# Minibinder mutations against a DUF6922 domain-containing protein

The target was a DUF6922 domain-containing protein from Bacteroidota.

Target sequence: MEKLTKNIPNLHPKFFWDFRFDSIDWDGGYKMVIARIVERGGQDQIDEIVRFYGREKVIKAVREEISFLPNYAIEDALKFFPELKKEEMHCYVNRKDKPYHWI

Starting minibinder sequence: SLLQYTVLFRMLDDGRNILTVEDENGKKYVIYIYSGGTILIYDLEDYINNPDPEAEKYTIKQILKATEDELEAIVEDENGNEFIVRLVVPPR

Folding the sequences together gives this model.
Amino acid sequence: MEKLTKNIPNLHPKFFWDFRFDSIDWDGGYKMVIARIVERGGQDQIDEIVRFYGREKVIKAVREEISFLPNYAIEDALKFFPELKKEEMHCYVNRKDKPYHWI
Amino acid sequence: SLLQYTVLFRMLDDGRNILTVEDENGKKYVIYIYSGGTILIYDLEDYINNPDPEAEKYTIKQILKATEDELEAIVEDENGNEFIVRLVVPPR
């Protein structure tokens, strides 16, 4: 039986407490979604963003497009995605020149 | 007076920090910090549910402390009142 639903990722709403879950722009907001799941999700949520967005898009986002992750999330990203190198990640490299980004 | 918040989530987008924070009573807010020193603080429920949420606006007058885990600054609201804002990232 074919299910007629919106194409949305199977992610737990608890990770998106600061959004109306039904209104999230999953396609345009992919950088926020990926960053949130890398920071707070487990392997099952990581597997789902990879399924939904594709591994290439997720890796590119983590490497080049996400501008900030806390240090522990950078370390977790390297575990989730062994093909990444810390020296290639913009959120790490940019931090070395400006270790705090409050302003 | 002191506006102290624990940082629950932090994102840097287009040169601005976007934070979800919690005060000492557990009330949650969204905070935008702009490169020019403007700070906007929204009530989280208003931010989520209102298409045109209202922010409390502050301007940074002096940074007292800025580390990877903490920002402490003297800020001024639109009426000229001064506050100390402290944002703290808890240890993992």
């Amino acid at each position: 039986m074919e299910k007629l639903t919106k194409n949305i990722p199977n992610l737990h709403p608890k990770f998106f407490w600061d959004f109306r879950f039904d209104s999230i722009d999953w396609d345009g907001g992919y950088k926020m979604v990926i960053a949130r799941i890398v920071e707070r999700g487990g392997q099952d949520q990581i597997d789902e963003i990879v399924r939904f967005y594709g591994r290439e898009k997720v890796i590119k986002a983590v490497r080049e497009e996400i501008s900030f992750l806390p240090n522990y999330a950078i370390e977790d990203a390297l575990k989730f995605f062994p093909e990444l190198k810390k020296e290639e990640m913009h959120c790490y490299v940019n931090r070395k020149d400006k270790p705090y980004h409050w302003i | 007076s002191l506006l102290q918040y624990t940082v629950l989530f932090r994102m840097l987008d287009d040169g601005r920090n976007i934070l979800t924070v919690e005060d000492e009573n557990g009330k949650k807010y969204v905070i935008y910090i702009y490169s020019g020193g403007t700070i906007l603080i929204y009530d989280l429920e208003d931010y989520i549910n209102n298409p045109d949420p209202e922010a409390e606006k502050y301007t940074i007058k002096q940074i007292l402390k800025a580390t990877e885990d903490e920002l402490e600054a003297i800020v001024e609201d639109e009426n000229g009142n001064e506050f100390i804002v402290r944002l703290v990232v808890p240890p993992r």

All structures and binding outcomes here were predicted by a model, and none was measured experimentally.

## Strand 1 and the binder's loops

In trial 1, the predicted affinity of S35T came out even with that of the starting design, which remained the current lead. Binder Ser35 sat in a loop and only grazed target Ile103. Threonine kept the hydroxyl and added a methyl group, but the contact stayed marginal.

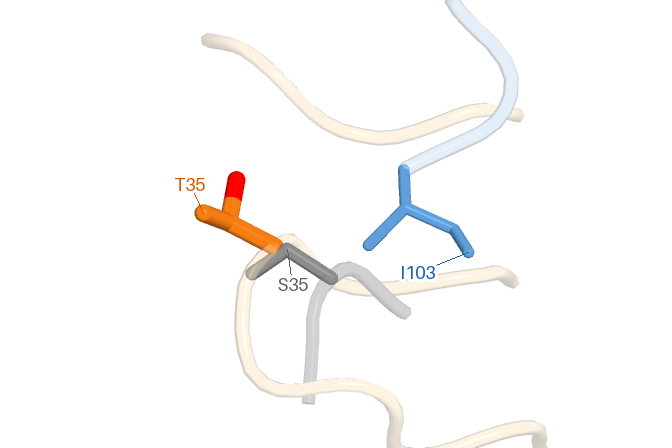
S35T beside target Ile103, with the old side chain in gray, the new one in orange and the target in blue. These views use one predicted model apiece and draw its polar contacts as dashes; the text goes by what most predictions agree on, which may be fewer bonds.

Trial 2 was L8F, which, per the model, probably did not alter affinity and was not kept. Binder Leu8, on strand 1, lay against target Trp17 and made a backbone hydrogen bond to target Arg40. The variant could not be placed reliably, so whether the new ring reached Trp17 was unknown.

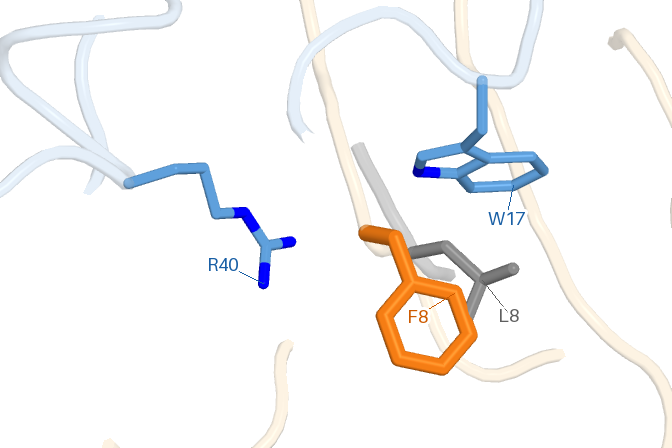
L8F with target Trp17 and Arg40.

When R10I was made in trial 3, predicted binding stayed put, and so did the lead. Binder Arg10, also on strand 1, rested against target Phe68 and Trp102 and hydrogen-bonded to the backbone of target His101. An isoleucine side chain cannot donate a hydrogen bond, which suggested that this bond was dispensable, although the variant's geometry was uncertain.

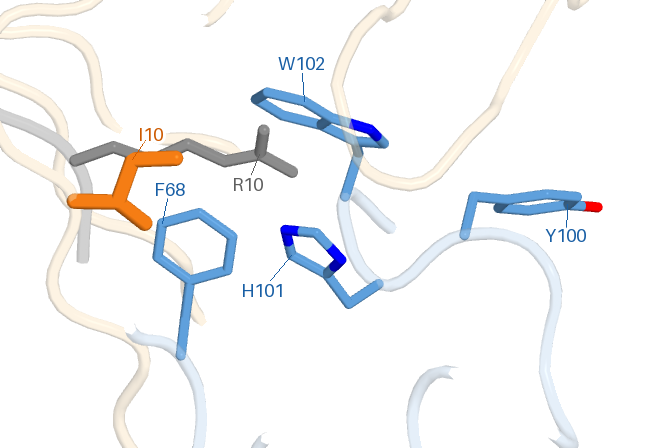
R10I with target Phe68, Tyr100, His101 and Trp102.

Trial 4 put R92F on the binder; computed affinity matched the current lead, and the mutation was dropped. Arg92, the binder's last residue, touched target Tyr72, hydrogen-bonded to its backbone and formed a salt bridge with target Asp76. Phenylalanine kept only the packing against Tyr72. The polar contacts apparently added little, as is common at a chain end where water competes for them.

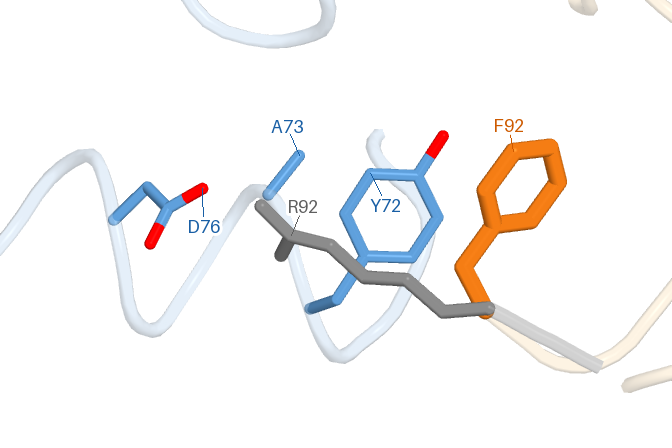
R92F with target Tyr72, Ala73 and Asp76.

With F9G+R10E+A66E, in trial 5, the binder was expected to bind less tightly, and the set was discarded. On strand 1, binder Phe9 had contacted target Trp17, Arg36 and Glu39, and binder Arg10 had met target Phe68 and Trp102. Binder Ala66, on strand 5, had touched target Tyr100. The mutations removed a ring and put negative charges at positions that had faced aromatic residues. Any of them might have hurt, and no dependable structure emerged to distinguish them.

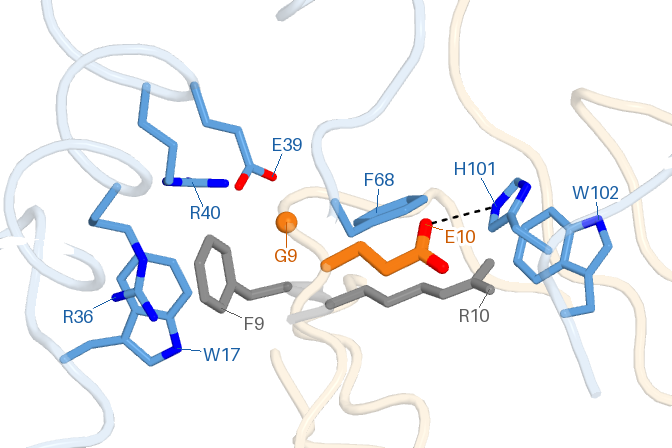
R10E and F9G with target Trp17, Arg36, Glu39, Phe68 and Trp102.

In trial 6, the modelled affinity of L8H came out level with the current lead, so leucine stayed. Binder His8 preserved both the contact with target Trp17 and the backbone hydrogen bond to target Arg40. Since leucine, phenylalanine and histidine fared alike, the position seemed tolerant, perhaps because a backbone bond depends little on the side chain.

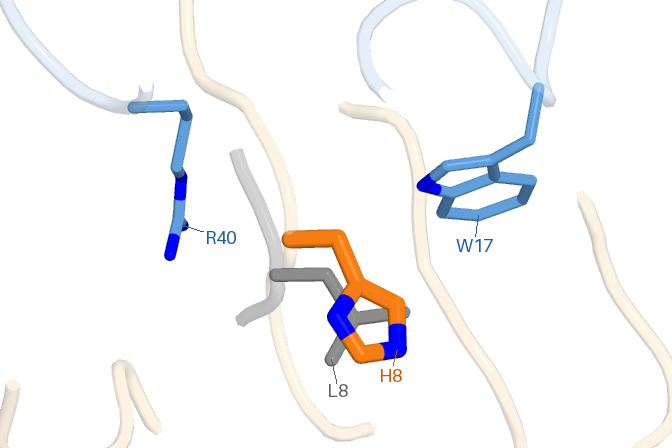
L8H with target Trp17 and Arg40.

## The surfaces around target Trp17 and Trp102

Trial 7 combined V7W+I48E+L71M, which the model indicated probably lowered affinity, and the lead was unchanged. Binder Ile48, in helix 1, had lain against target Asp18, Phe19 and Arg20. Binder Leu71, on strand 6, had contacted target Trp102, which binder Val7 on strand 1 only brushed. A glutamate near Asp18 could have been repelled, or the other mutations could have disturbed the fit around Trp102. The variant's placement was too uncertain to tell.

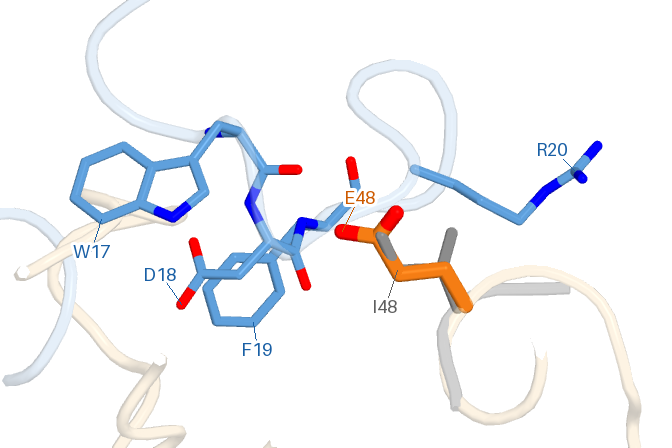
I48E, with the variant laid onto the earlier design's pose, beside target Trp17, Asp18, Phe19 and Arg20.

When F9D+A66E+L71F was made in trial 8, predicted binding went down, and the set was rejected. Aspartate put a short, charged group where binder Phe9 had met target Trp17, Arg36 and Glu39. Binder position 66, previously against target Tyr100, also became acidic, and position 71, previously against target Trp102, grew bulkier. The new contacts were unresolved, and the loss could not be assigned to one mutation.

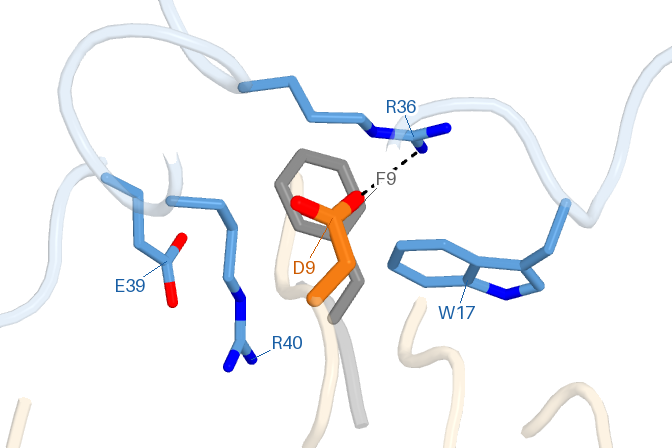
F9D with target Trp17, Arg36, Glu39 and Arg40.

Trial 9 put F9G alone on the binder; predicted affinity decreased relative to the current lead, which was retained. Removing the side chain that met target Trp17, Arg36 and Glu39 was therefore harmful by itself, and could have accounted for the direction of trial 5. The model gave no trustworthy arrangement, but lost packing and glycine's poor support for a strand were both plausible causes.

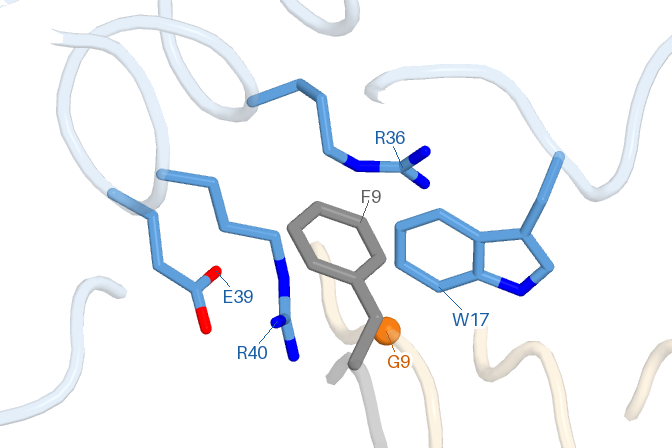
F9G with target Trp17, Arg36, Glu39 and Arg40.

With F9P+I60R+E68D, in trial 10, weaker binding was expected, and nothing was carried forward. Proline removed the aromatic ring of binder Phe9 along with a backbone NH, which strands commonly need for pairing. Arginine brought charge to strand 5, where binder Ile60 had touched target Ile103. Aspartate shortened binder Glu68, a loop residue that had hydrogen-bonded to target Asn71 and formed a salt bridge with target Arg95. Each was a possible liability, but the complex could not be modelled with confidence.

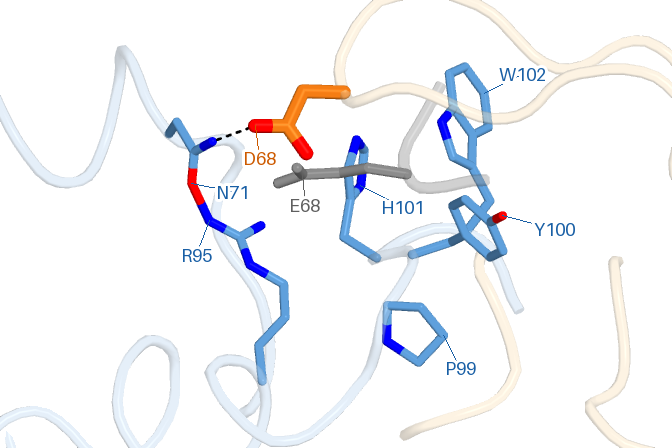
E68D with target Asn71, Arg95 and the stretch from Pro99 to Trp102.

In trial 11, the predicted affinity of I48N+E70V+L71Y came out behind the current lead, which stood. Binder Ile48 gave up the hydrophobic side chain that had met target Asp18, Phe19 and Arg20. On strand 6, binder Glu70 had made a backbone hydrogen bond to target Trp102, and binder Leu71 had nestled against the same residue. Positions 48 and 71 had also changed together in trial 7, hinting that at least one was sensitive, though the variant's contacts were again undetermined.

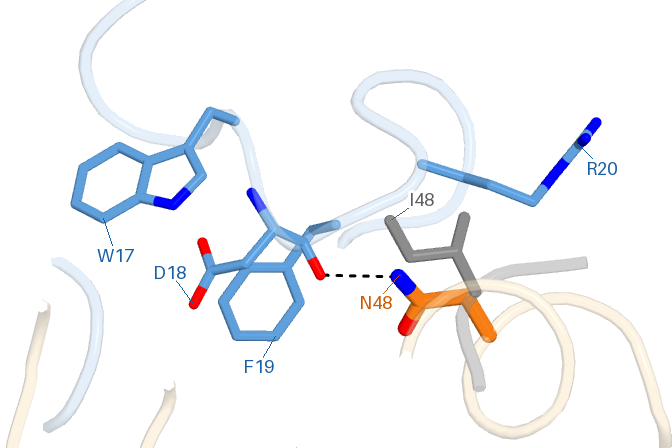
I48N with target Trp17, Asp18, Phe19 and Arg20.

Trial 12 was I33V, which by the model's estimate probably left affinity unchanged and was not adopted. Binder Ile33, on strand 3, had pressed against target Trp102, whereas the shorter valine only skimmed target Trp102 and Ile103. This part of the tryptophan's surroundings seemed to tolerate a little slack.

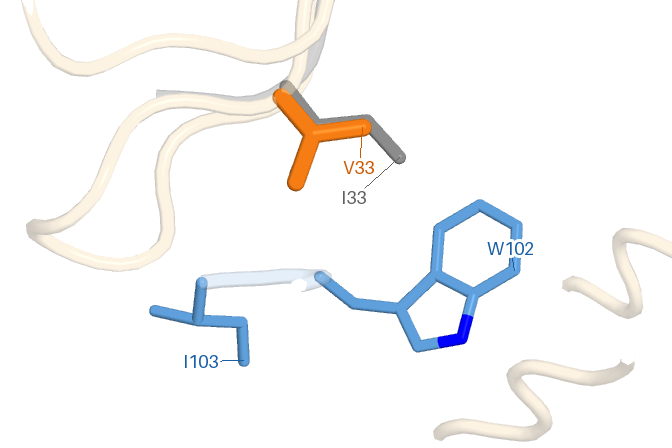
I33V with target Trp102 and Ile103.

## Strand 1, the target helix at Met32 and the loop at binder position 68

When M11F was made in trial 13, predicted binding went up sharply, and the variant became the current lead. Binder Met11, on strand 1, had reached only target Met32, while phenylalanine spread across Lys31, Met32 and Ala35 of that target helix. A broad, rigid ring probably suited the nonpolar surface formed by methionine, alanine and the carbon chain of lysine.

Contacts shifted elsewhere too. Binder Arg10 gained a hydrogen bond to the backbone of target Tyr100, binder Ala66 met target Pro99, and binder Glu68 met target Tyr100. Binder Glu70 lost its backbone bond to target Trp102.

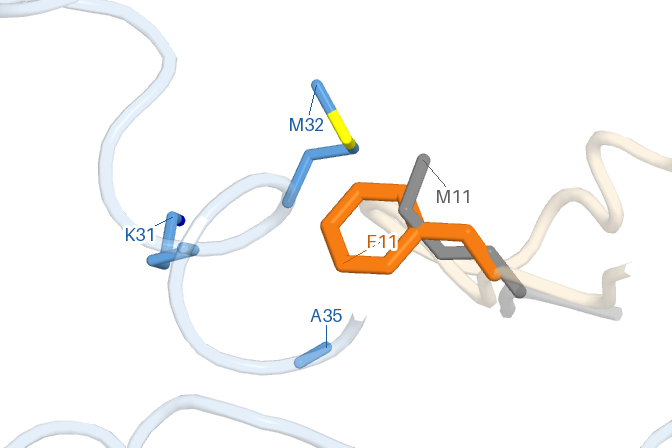
M11F with target Lys31, Met32 and Ala35.

Trial 14 added F9M+D52S+E68Y; computed affinity increased relative to the current lead, and all three mutations were carried forward with M11F. Binder Phe9 had by then been lying against target Ala35, Arg36 and Glu39, and methionine instead met target Trp17, Arg36 and Arg40. Position 9 thus did not seem to need a ring, at least in this combination. Binder Tyr68 gave up glutamate's hydrogen bond to target Asn71, but contacted target Phe68, Arg95 and Tyr100 and hydrogen-bonded to the backbone of target Leu69. Binder position 52, in a loop, had no lasting target contact before or after.

Elsewhere, binder Leu12 gained a backbone-to-backbone hydrogen bond with target Ser67, binder Asp13 formed a salt bridge with target Lys31, and binder Tyr47 reached target Phe19. Binder Arg10 lost its bonds to the target backbone at Tyr100 and His101, and binder Ile48 lost its packing against target Arg20. Tyrosine's fit among aromatic neighbors was a plausible source of the gain, but none of the three mutations was tested alone.

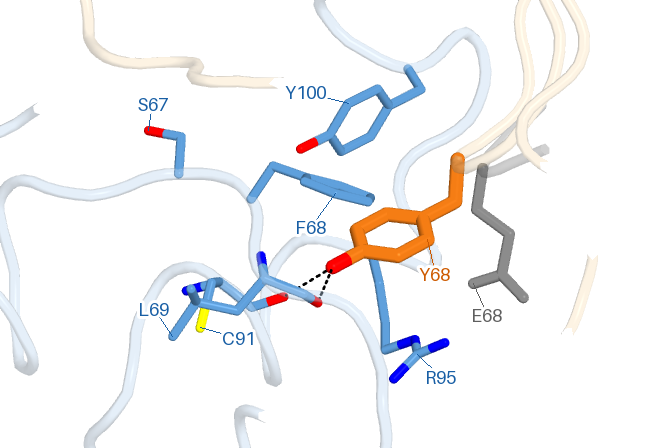
E68Y, with the old binder laid onto the new pose, beside target Phe68, Leu69, Arg95 and Tyr100.

## Strand 6 against target Trp102

With L71V, in trial 15, the binder was expected to hold the target less tightly, so leucine was retained. Valine still touched target Trp102, but binder Glu70 lost a backbone bond to that residue, which had reappeared in the lead. Target Tyr100 also lost a backbone-to-backbone bond with binder Ala66 and its packing with binder Tyr68. New contacts, from binder Leu44 to target Trp17 and binder Tyr68 to target His101, evidently did not compensate. Leucine's longer reach may have helped seat the target's C-terminal tail.

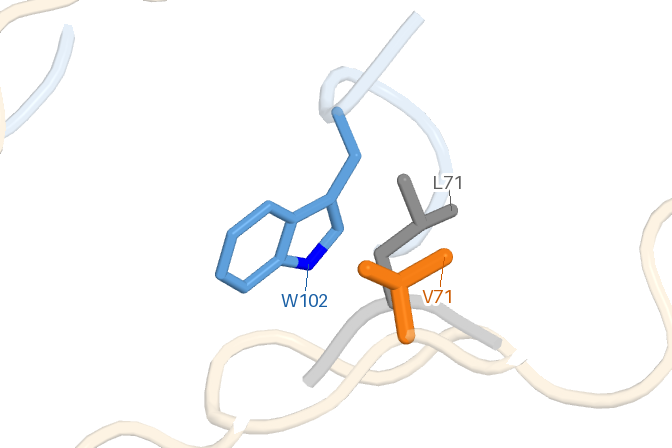
L71V with target Trp102.

## Strand 1 between target Ser67 and Lys31

In trial 16, the predicted affinity of L12A came out ahead, making this variant the current lead. Binder Leu12 had contacted target Ser67 and Phe68. Alanine let go of Phe68 but kept both the packing and the backbone-to-backbone bond with Ser67. Binder Asp13 gained packing against target Lys31 and binder Tyr47 against target Asp18, while binder Ile48 lost a backbone bond to target Arg20. A smaller side chain may have let the strand settle more comfortably, although the contacts did not clearly explain the gain.

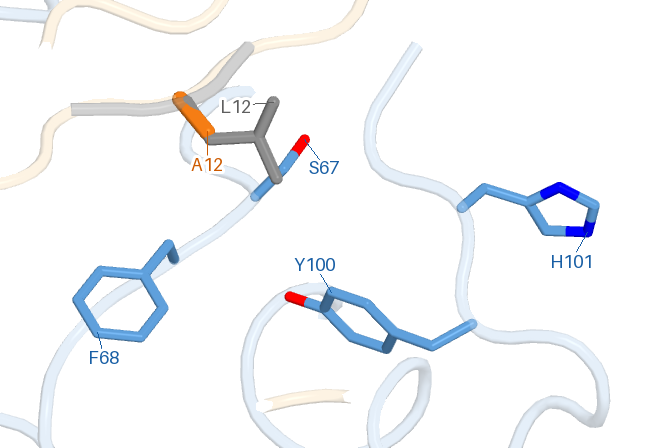
L12A with target Ser67, Phe68, Tyr100 and His101.

When F11V was made in trial 17, predicted binding fell steeply, and the mutation was discarded. Binder Phe11 had covered target Lys31, Met32 and Ala35, whereas valine reached only Met32, as methionine had. Binder Asp13 lost its salt bridge with target Lys31, and binder Tyr47 left target Asp18. Binder Ala12 now touched target Phe68 and Asp13 gained a backbone bond to target Ser67, apparently to little benefit. Together with trial 13, this suggested that position 11 had to span the helix surface, and that being hydrophobic was not enough.

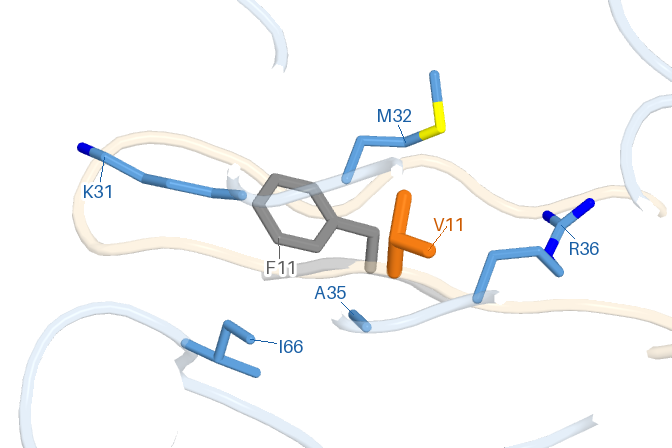
F11V with target Lys31, Met32, Ala35, Arg36 and Ile66.

## The whole interface

The best design overall came from trial 16 and carried F9M+M11F+L12A+D52S+E68Y. It was predicted to bind far better than the starting design, and its interface was modelled with confidence.

Final sequence: SLLQYTVLMRFADDGRNILTVEDENGKKYVIYIYSGGTILIYDLEDYINNPSPEAEKYTIKQILKATYDELEAIVEDENGNEFIVRLVVPPR

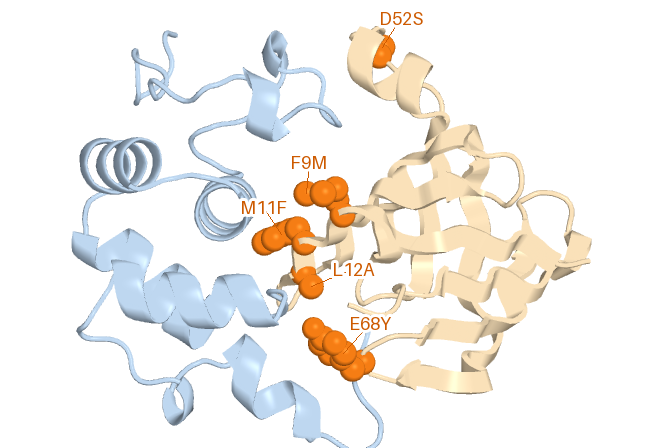
The whole final complex, with the target in pale blue, the binder in pale orange and the side chains that differ from the start as orange spheres.

The predictions most clearly favored phenylalanine at binder position 11, lying across target Lys31, Met32 and Ala35. Next to it they preferred a small alanine at 12, whose backbone paired with target Ser67, while binder Asp13 formed a salt bridge with target Lys31. Binder position 9 appeared to need a sizeable nonpolar side chain, methionine or phenylalanine, near target Trp17 and Arg36. Tyrosine at binder position 68, which ended up against target Phe68 and hydrogen-bonded to target Arg95, was favored as part of a combination.

Target Trp102 was enclosed by binder Arg10, Asn17, Leu19, Leu71 and Leu87, with backbone bonds from binder Thr67 and Glu70, and leucine was preferred to valine at 71. Binder Ile60 and Ile63 covered target Ile103, while binder Thr20 and helix 1 met the target stretch from Trp17 to Arg20. No single mutation tested these last two groups.

The predictions argued against glycine at binder position 9 and valine at 11 or 71. Aspartate or proline at 9, polar residues at 48 and glutamate at 66 were suspect, but appeared only in combinations. The mutations tried singly at binder positions 8, 10, 33, 35 and 92 made little predicted difference. Overall, the model favored nonpolar side chains sized to each site: broad against the target's Met32 helix, small beside its Ser67 and long enough to support its Trp102.